# Side-chain swaps in a nanobody against a TIGR02444 family protein

The target was a TIGR02444 family protein from Paracoccaceae.

Target sequence: MNGEDALWAAITAAYARPGIAPLCLRLQDQGGIDVMVLLGLCYAARELGAPLSPAEVQALRSRSEPWRAAAVRPARALRIALRAPVAGVGDDQREGFRDRLKAVELAAERVQAGIIAEWLAARGAGAADPLPGLRSFLGGTPVTEGEIGQLLDAFGPDQGASR

Starting nanobody, numbered sequentially rather than by an antibody scheme: ELQLVESGGGLVQAGGSLTVSCAASGFTLSDEAMHWSRQAPGKERELVATIVSPSVTKYADTVKGRFTISRDNAKNTLYLQMNSLKPEDTAMYYCARLGGMSGPGLYWGQGTQVTVSG

Backbone model:
């Protein structure tokens, strides 16, 4: 079975649920949170039944960071920078280029999903409780216990339930 | 210009079937993550189904076994086949495309209304 496809399907479904994308963006903006790793932690807890400990969270971050630094962050930074007009470039040309950058950034996120899936497949037994790893990953970023629960509840068998 | 246009909604009797469609333009549907969501009046939007490849799909528990998400890449069209419809399935149905997680978010169509009577 292709573990990358399973993880990607779960993460994209979770991200499409009400409230999840805005929450992820706020955590990214306020704390520099890597949304792919965050959702990967929730996937491991809820879909694989094998949450990450704080030590495993650090190991996964270290495994995923080289690709994120090389591709995900630069593509995102360029996309954001080009929101502003550029002298000598028409708005239509600039926005067309930004659309291609969105596709590049998404492709880089999908490669990161593969890195996470490979790491999850190769790890040993997981932790029992998802909260220590998630709290360690989120650090001092402002987030409530209810919001952590919301992220976790976006995965697993009852994905359509209201809160 | 990127566009998602839903169609095929309408009035249907409880127990009946209906297929809604989402025509994509400005991009190729290929292996992209695509979704169907629905929103009943006064209710929160609910994710209904996700497709990331021909053999990898996910469904909300409320529709599992009754609804099927599929796509036809030659027609650049996403489908939701809805069987055994119930009054509780009455909603505006939206298709959505993932544009990116760390900023672009989701692109949504305008929706098509499905009304299940009886």
């Amino acid at each position: 079975m292709n573990g990358e496809d399973a993880l990607w399907a779960a993460i994209t479904a979770a991200y499409a649920r009400p409230g999840i994308a805005p929450l992820c963006l706020r955590l990214q903006d306020q704390g520099g949170i890597d949304v792919m790793v965050l959702l990967g932690l929730c996937y491991a807890a809820r879909e694989l039944g094998a949450p990450l400990s704080p030590a495993e969270v650090q190991a996964l971050r270290s495994r995923s960071e080289p690709w994120r630094a090389a591709a995900v962050r630069p593509a995102r930074a360029l996309r954001i920078a080009l929101r502003a007009p550029v002298a000598g470039v028409g708005d239509d040309q600039r926005e067309g280029f930004r659309d291609r950058l969105k596709a590049v950034e998404l492709a880089a996120e999908r490669v990161q999903a593969g890195i996470i899936a490979e790491w999850l497949a190769a790890r040993g037994a997981g932790a029992a409780d998802p909260l220590p790893g998630l709290r360690s990953f989120l650090g001092g970023t402002p987030v409530t216990e209810g919001e952590i629960g919301q992220l976790l509840d976006a995965f697993g068998p009852d994905q359509g339930a209201s809160r | 210009e990127l566009q998602l246009v839903e169609s095929g909604g309408g009035l249907v009797q409880a127990g009946g079937s209906l297929t809604v469609s989402c025509a994509a333009s400005g991009f190729t549907l290929s292996d992209e993550a695509m979704h169907w969501s629905r929103q009943a009046p006064g209710k929160e939007r609910e994710l209904v189904a996700t497709i990331v490849s021909p053999s990898v799909t996910k469904y909300a528990d409320t529709v599992k076994g009754r609804f099927t998400i599929s796509r036809d890449n030659a027609k650049n069209t996403l489908y939701l086949q809805m069987n055994s419809l119930k009054p509780e399935d009455t909603a505006m149905y939206y298709c959505a495309r993932l544009g990116g997680m760390s900023g672009p978010g989701l692109y949504w169509g305008q929706g098509t209304q499905v009304t299940v009577s009886g």

However plausible, the structures and binding effects described here were computed, not measured.

## 1. Position 104

Swapping P to W at position 104, in CDR3, ranked worse than the starting design. Proline had rested against target R79 and K102, and tryptophan kept both while adding a hydrogen bond to target E105. Despite further gains nearby, binder L98 lost target W8 and L106, and binder T50 lost target A13. The bulky ring may have shifted how the nanobody sat. Proline was retained.

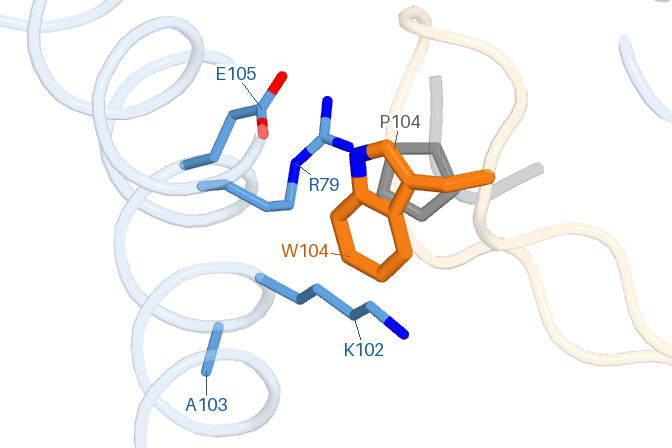
P to W at position 104, with the old side chain gray, the new one orange, and target R79, K102, A103 and E105 blue. Here and below, any dashes link polar atoms that lie close in one sampled model; the discussion ignores those that don't recur across predictions.

## 2. Position 31

With D to F at position 31, in CDR1, the variant came out ahead in the prediction and became the working design. Aspartate had only grazed target R110, and phenylalanine found no lasting partner. Elsewhere, binder R45 gained a hydrogen bond to the backbone of target A16, and binder M101 settled against target E109, so the benefit was probably indirect.

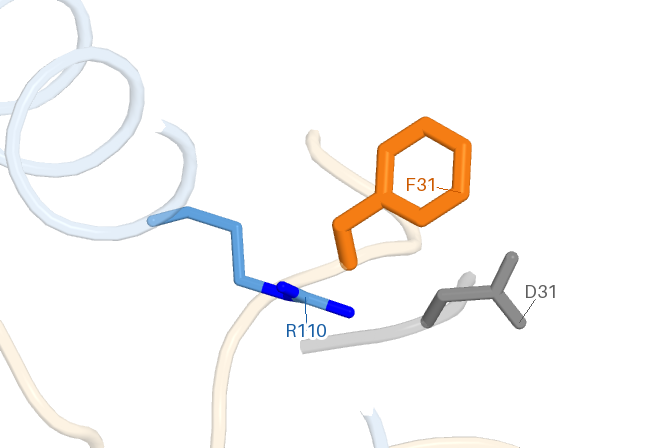
D to F at position 31, shown with target R110.

## 3. Position 59

The modelled interaction got weaker with Y to F at position 59, in CDR2, and the swap was dropped. Either ring merely brushed target D158, so the contacts did not explain why removing the hydroxyl mattered.

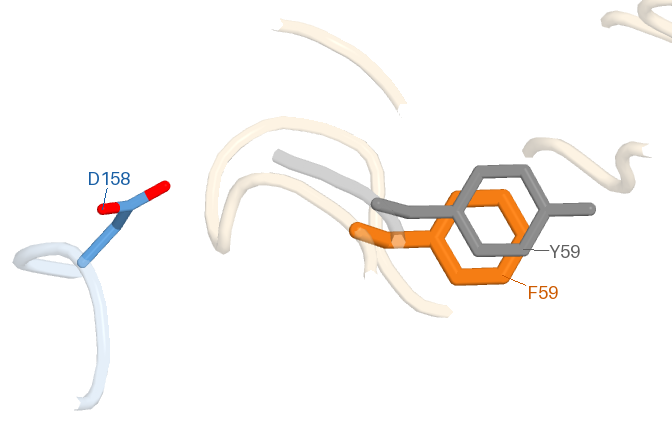
Y to F at position 59, shown with target D158.

## 4. Positions 101 and 102

Two CDR3 swaps, M to F at position 101 and S to G at position 102, together outperformed the working design in silico, and both were carried forward.

Methionine had lain among target W8, I11, T12, Y15, M36 and E109. Phenylalanine gave up T12 but reached target V35 and L39, keeping the backbone hydrogen bonds to Y15 and E109. A rigid aromatic ring plausibly suited this largely hydrophobic pocket. At position 102, the backbone had bonded to target Q28, and with glycine it also bonded to target R79 and E109, perhaps because the loop could approach more closely. This variant alone could not divide the credit.

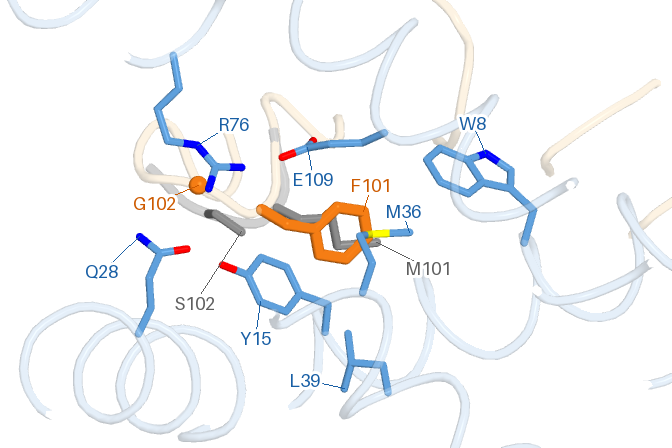
M to F at position 101 and S to G at position 102, with target W8, Y15, Q28, M36, L39, R76 and E109.

## 5. Positions 50 and 98

Combining T to W at position 50, in CDR2, with L to Y at position 98, in CDR3, ranked far worse. Tryptophan touched target A13, just as threonine had. Tyrosine gained a hydrogen bond to the backbone of target T12 but lost leucine's contact with target W8. Although new contacts appeared elsewhere, binder A33 and H35 both parted from T12. The larger residues may have crowded this helical face, but neither was tested alone, and neither was kept.

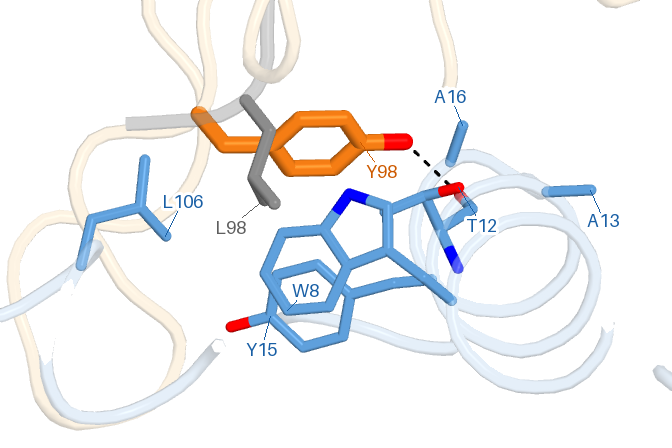
L to Y at position 98, with target W8, T12, A13, Y15, A16 and L106.

## 6. Positions 52 and 101

The variant carrying V to I at position 52, in CDR2, and F to P at position 101 came out far behind in the prediction. It could not be placed reliably on the target, leaving its contacts unknown. Valine had touched target W8 and A9, while phenylalanine had filled the pocket. Proline lacks both an aromatic ring and a backbone NH, making it the likelier cause, although isoleucine could have contributed.

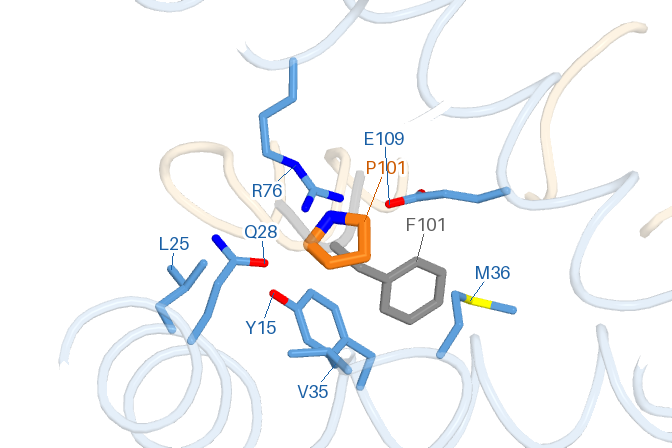
F to P at position 101, with target Y15, L25, Q28, V35, M36, R76 and E109.

## 7. Positions 30 and 53

The ranking hardly moved with S to R at position 30, in CDR1, and S to R at position 53, in CDR2. Neither serine had engaged the target steadily, nor did the new R30. Binder R53 formed a salt bridge with target D5 but also approached target R110, so attraction and repulsion may have cancelled. The working design kept its serines.

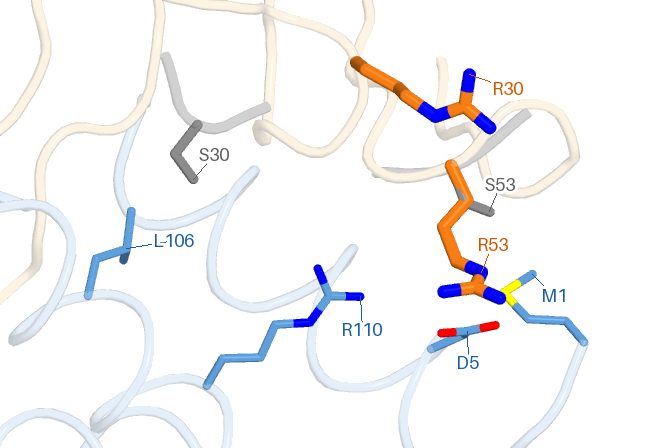
S to R at positions 30 and 53, with target M1, D5, L106 and R110.

## 8. Positions 56 and 58

In CDR2, V to W at position 56 together with K to W at position 58 underperformed severely in silico. No trustworthy binding geometry emerged. Valine had leaned on target D5, while lysine had stretched across target A9, A10 and A13 and formed a salt bridge with target E47. Losing that charge pair, adding two large rings, or both could have been responsible.

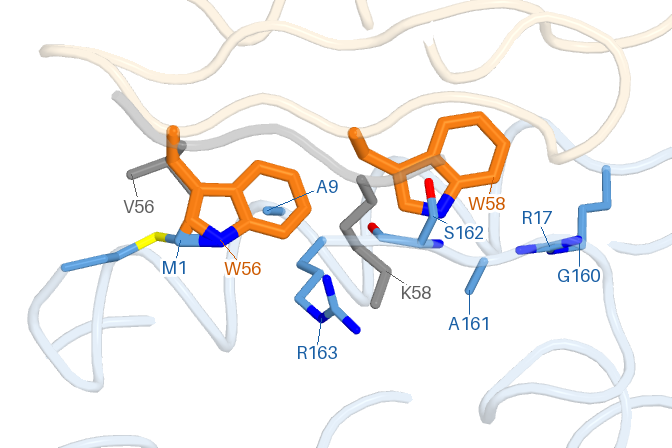
V to W at position 56 and K to W at position 58, with target residues including M1, A9 and R17.

## 9. Positions 102 and 104

Pairing G to S at position 102 with P to A at position 104 weakened the modelled interaction. Glycine's backbone hydrogen bonds to target Q28, R79 and E109 gave way to serine's bonds with target R76, R79 and E105. Alanine did not maintain proline's contacts with target R79 and K102. Either change might have accounted for the decline.

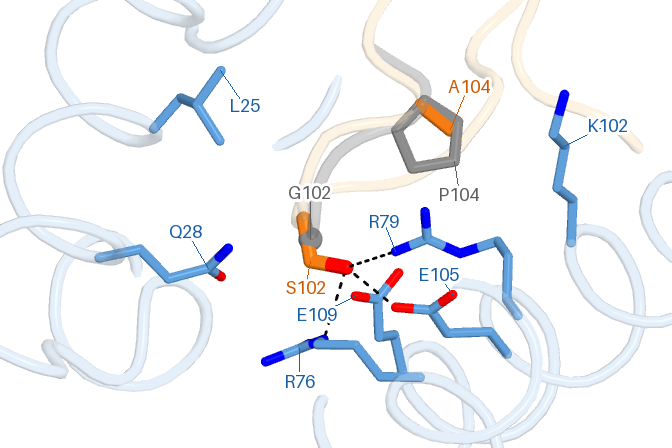
G to S at position 102 and P to A at position 104, with target Q28, R76, R79, K102, E105 and E109.

## 10. Position 102

On its own, G to S at position 102 also ranked worse. Serine kept the backbone bond to target Q28 and hydrogen-bonded to target R76, R79 and E105, but the backbone bonds to R79 and E109 disappeared. The hydroxyl was apparently a poor substitute for those main-chain interactions. This isolated a predicted benefit of glycine, at least beside binder F101.

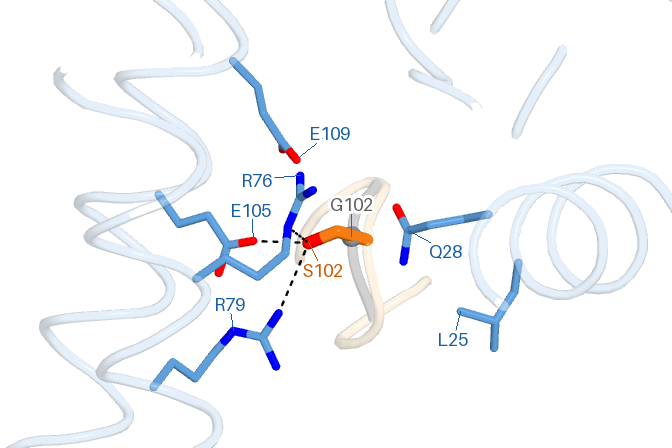
G to S at position 102, with target L25, Q28, R76, R79, E105 and E109.

## 11. Position 102

G to A at position 102 left the variant behind the working design in the prediction. Alanine touched target Q28 and preserved the backbone bond to it, but lost those to target R79 and E109. Since even a methyl group carried a cost, the loop probably needed either glycine's small size or its freedom of backbone angles.

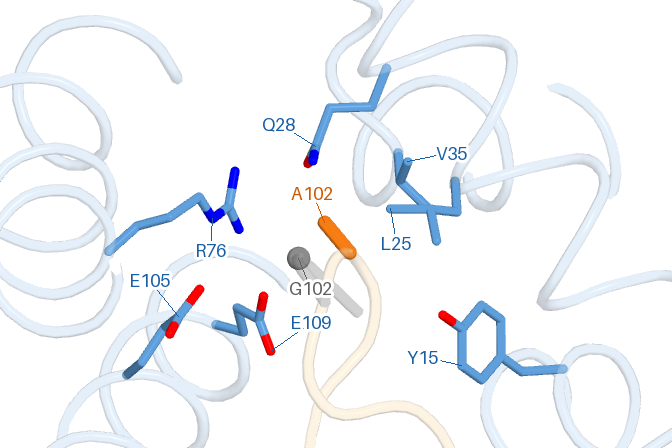
G to A at position 102, with target residues including Q28, R76, E105 and E109.

## 12. Position 99

The CDR3 swap G to Q at position 99 came out about level and was not adopted. Both residues only skimmed target K102 and L106, and the loss of contact between binder E32 and target L106 had no evident cost. Unlike position 102, this glycine site seemed to have room for a side chain.

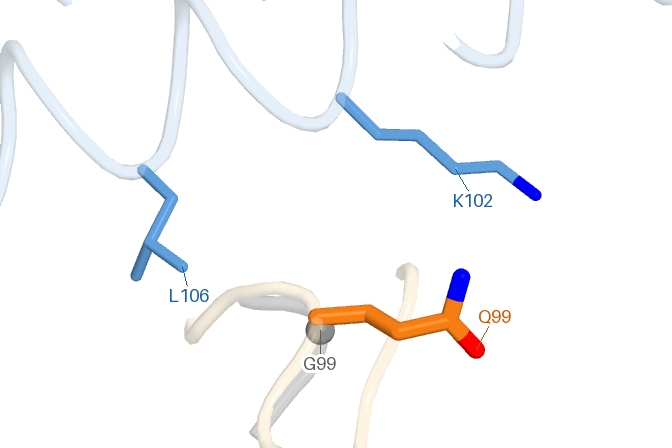
G to Q at position 99, with target K102 and L106.

## 13. Positions 33 and 52

With A to V at position 33, in CDR1, and V to T at position 52, the modelled interaction stayed about as strong. Valine added target W8 to alanine's contact with target T12. Threonine, similar in shape to the valine it replaced, still met target W8 and A9. Binder F101 gained target L106, while binder E32, T50 and K58 lost target L106, A13 and A9, respectively. Gains and losses may have balanced, and the working design was unchanged.

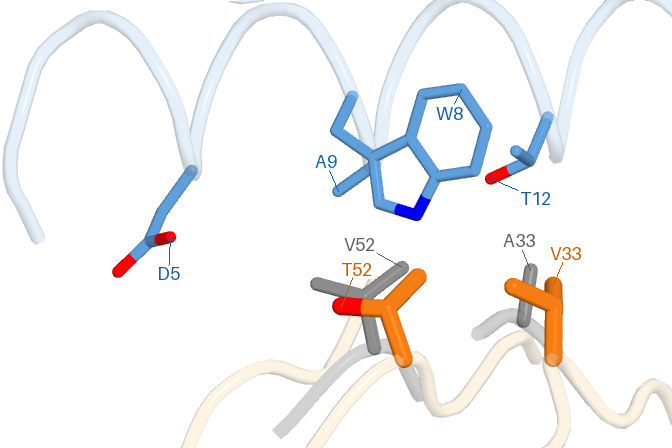
A to V at position 33 and V to T at position 52, with target D5, W8, A9 and T12.

## 14. Positions 102 and 104

A variant joining G to S at position 102 with P to F at position 104 underperformed in silico. Phenylalanine lay against target R79 and K102, as proline had. Serine bonded to target R76 and R79 but lacked glycine's backbone links to target Q28 and E109. The aromatic ring evidently did not make up for losing glycine, though its own effect was not isolated.

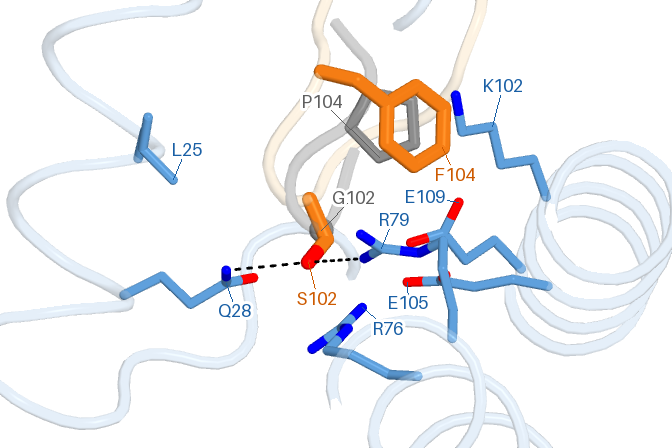
G to S at position 102 and P to F at position 104, with target Q28, R76, R79, K102, E105 and E109.

## 15. Positions 58 and 101

The modelled interaction got far weaker with K to H at position 58 and F to Y at position 101. The complex was too uncertain for contacts to be assigned. Histidine, shorter than lysine and mostly neutral, would probably forfeit the salt bridge to target E47, while tyrosine would bring a hydroxyl into the pocket lined by target V35, M36 and L39. The two possible costs could not be separated.

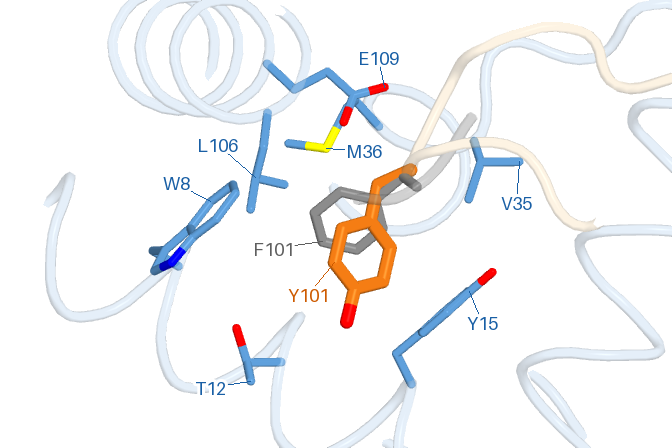
F to Y at position 101, with target W8, T12, Y15, V35, M36, L106 and E109.

## The final design and what the predictions favored

Variant 4 was the best overall and ranked far better than the start, with a confidently predicted interface. It carried D to F at position 31, M to F at position 101 and S to G at position 102.

Final sequence: ELQLVESGGGLVQAGGSLTVSCAASGFTLSFEAMHWSRQAPGKERELVATIVSPSVTKYADTVKGRFTISRDNAKNTLYLQMNSLKPEDTAMYYCARLGGFGGPGLYWGQGTQVTVSG

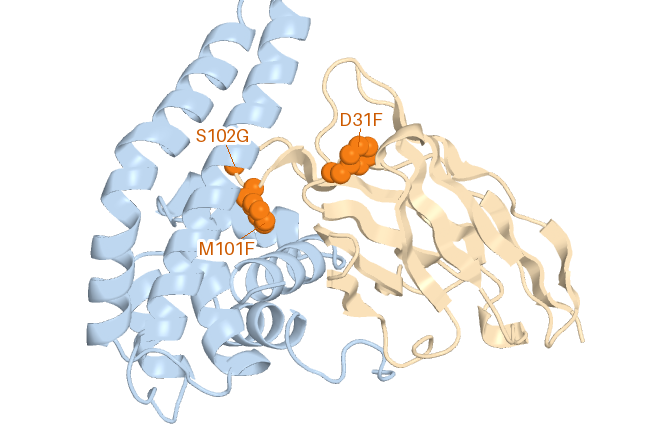
The whole final complex, with the target pale blue, the binder pale orange and the side chains that differ from the start as orange spheres.

The predictions favored a CDR3 that combined hydrophobic fit with backbone hydrogen bonding. Binder F101 occupied the pocket formed by target W8, I11, Y15, V35, M36 and L39, although it was never compared with methionine alone. At position 102, glycine outranked serine and alanine, bonding through its backbone to target Q28, R79 and E109. Proline was preferred to tryptophan at position 104, and phenylalanine to aspartate at position 31, the latter without steady target contact.

Along the target helix from D5 to A16, the favored design used mostly compact side chains, including binder A33, T50, V52, V56 and L98, with the long, positive K58 also reaching target E47. Modest changes at positions 33 and 52 were tolerated together. The predictions argued against paired large aromatics along this helix, against a side chain at position 102, and against combinations that replaced binder K58 or put proline or tyrosine at position 101.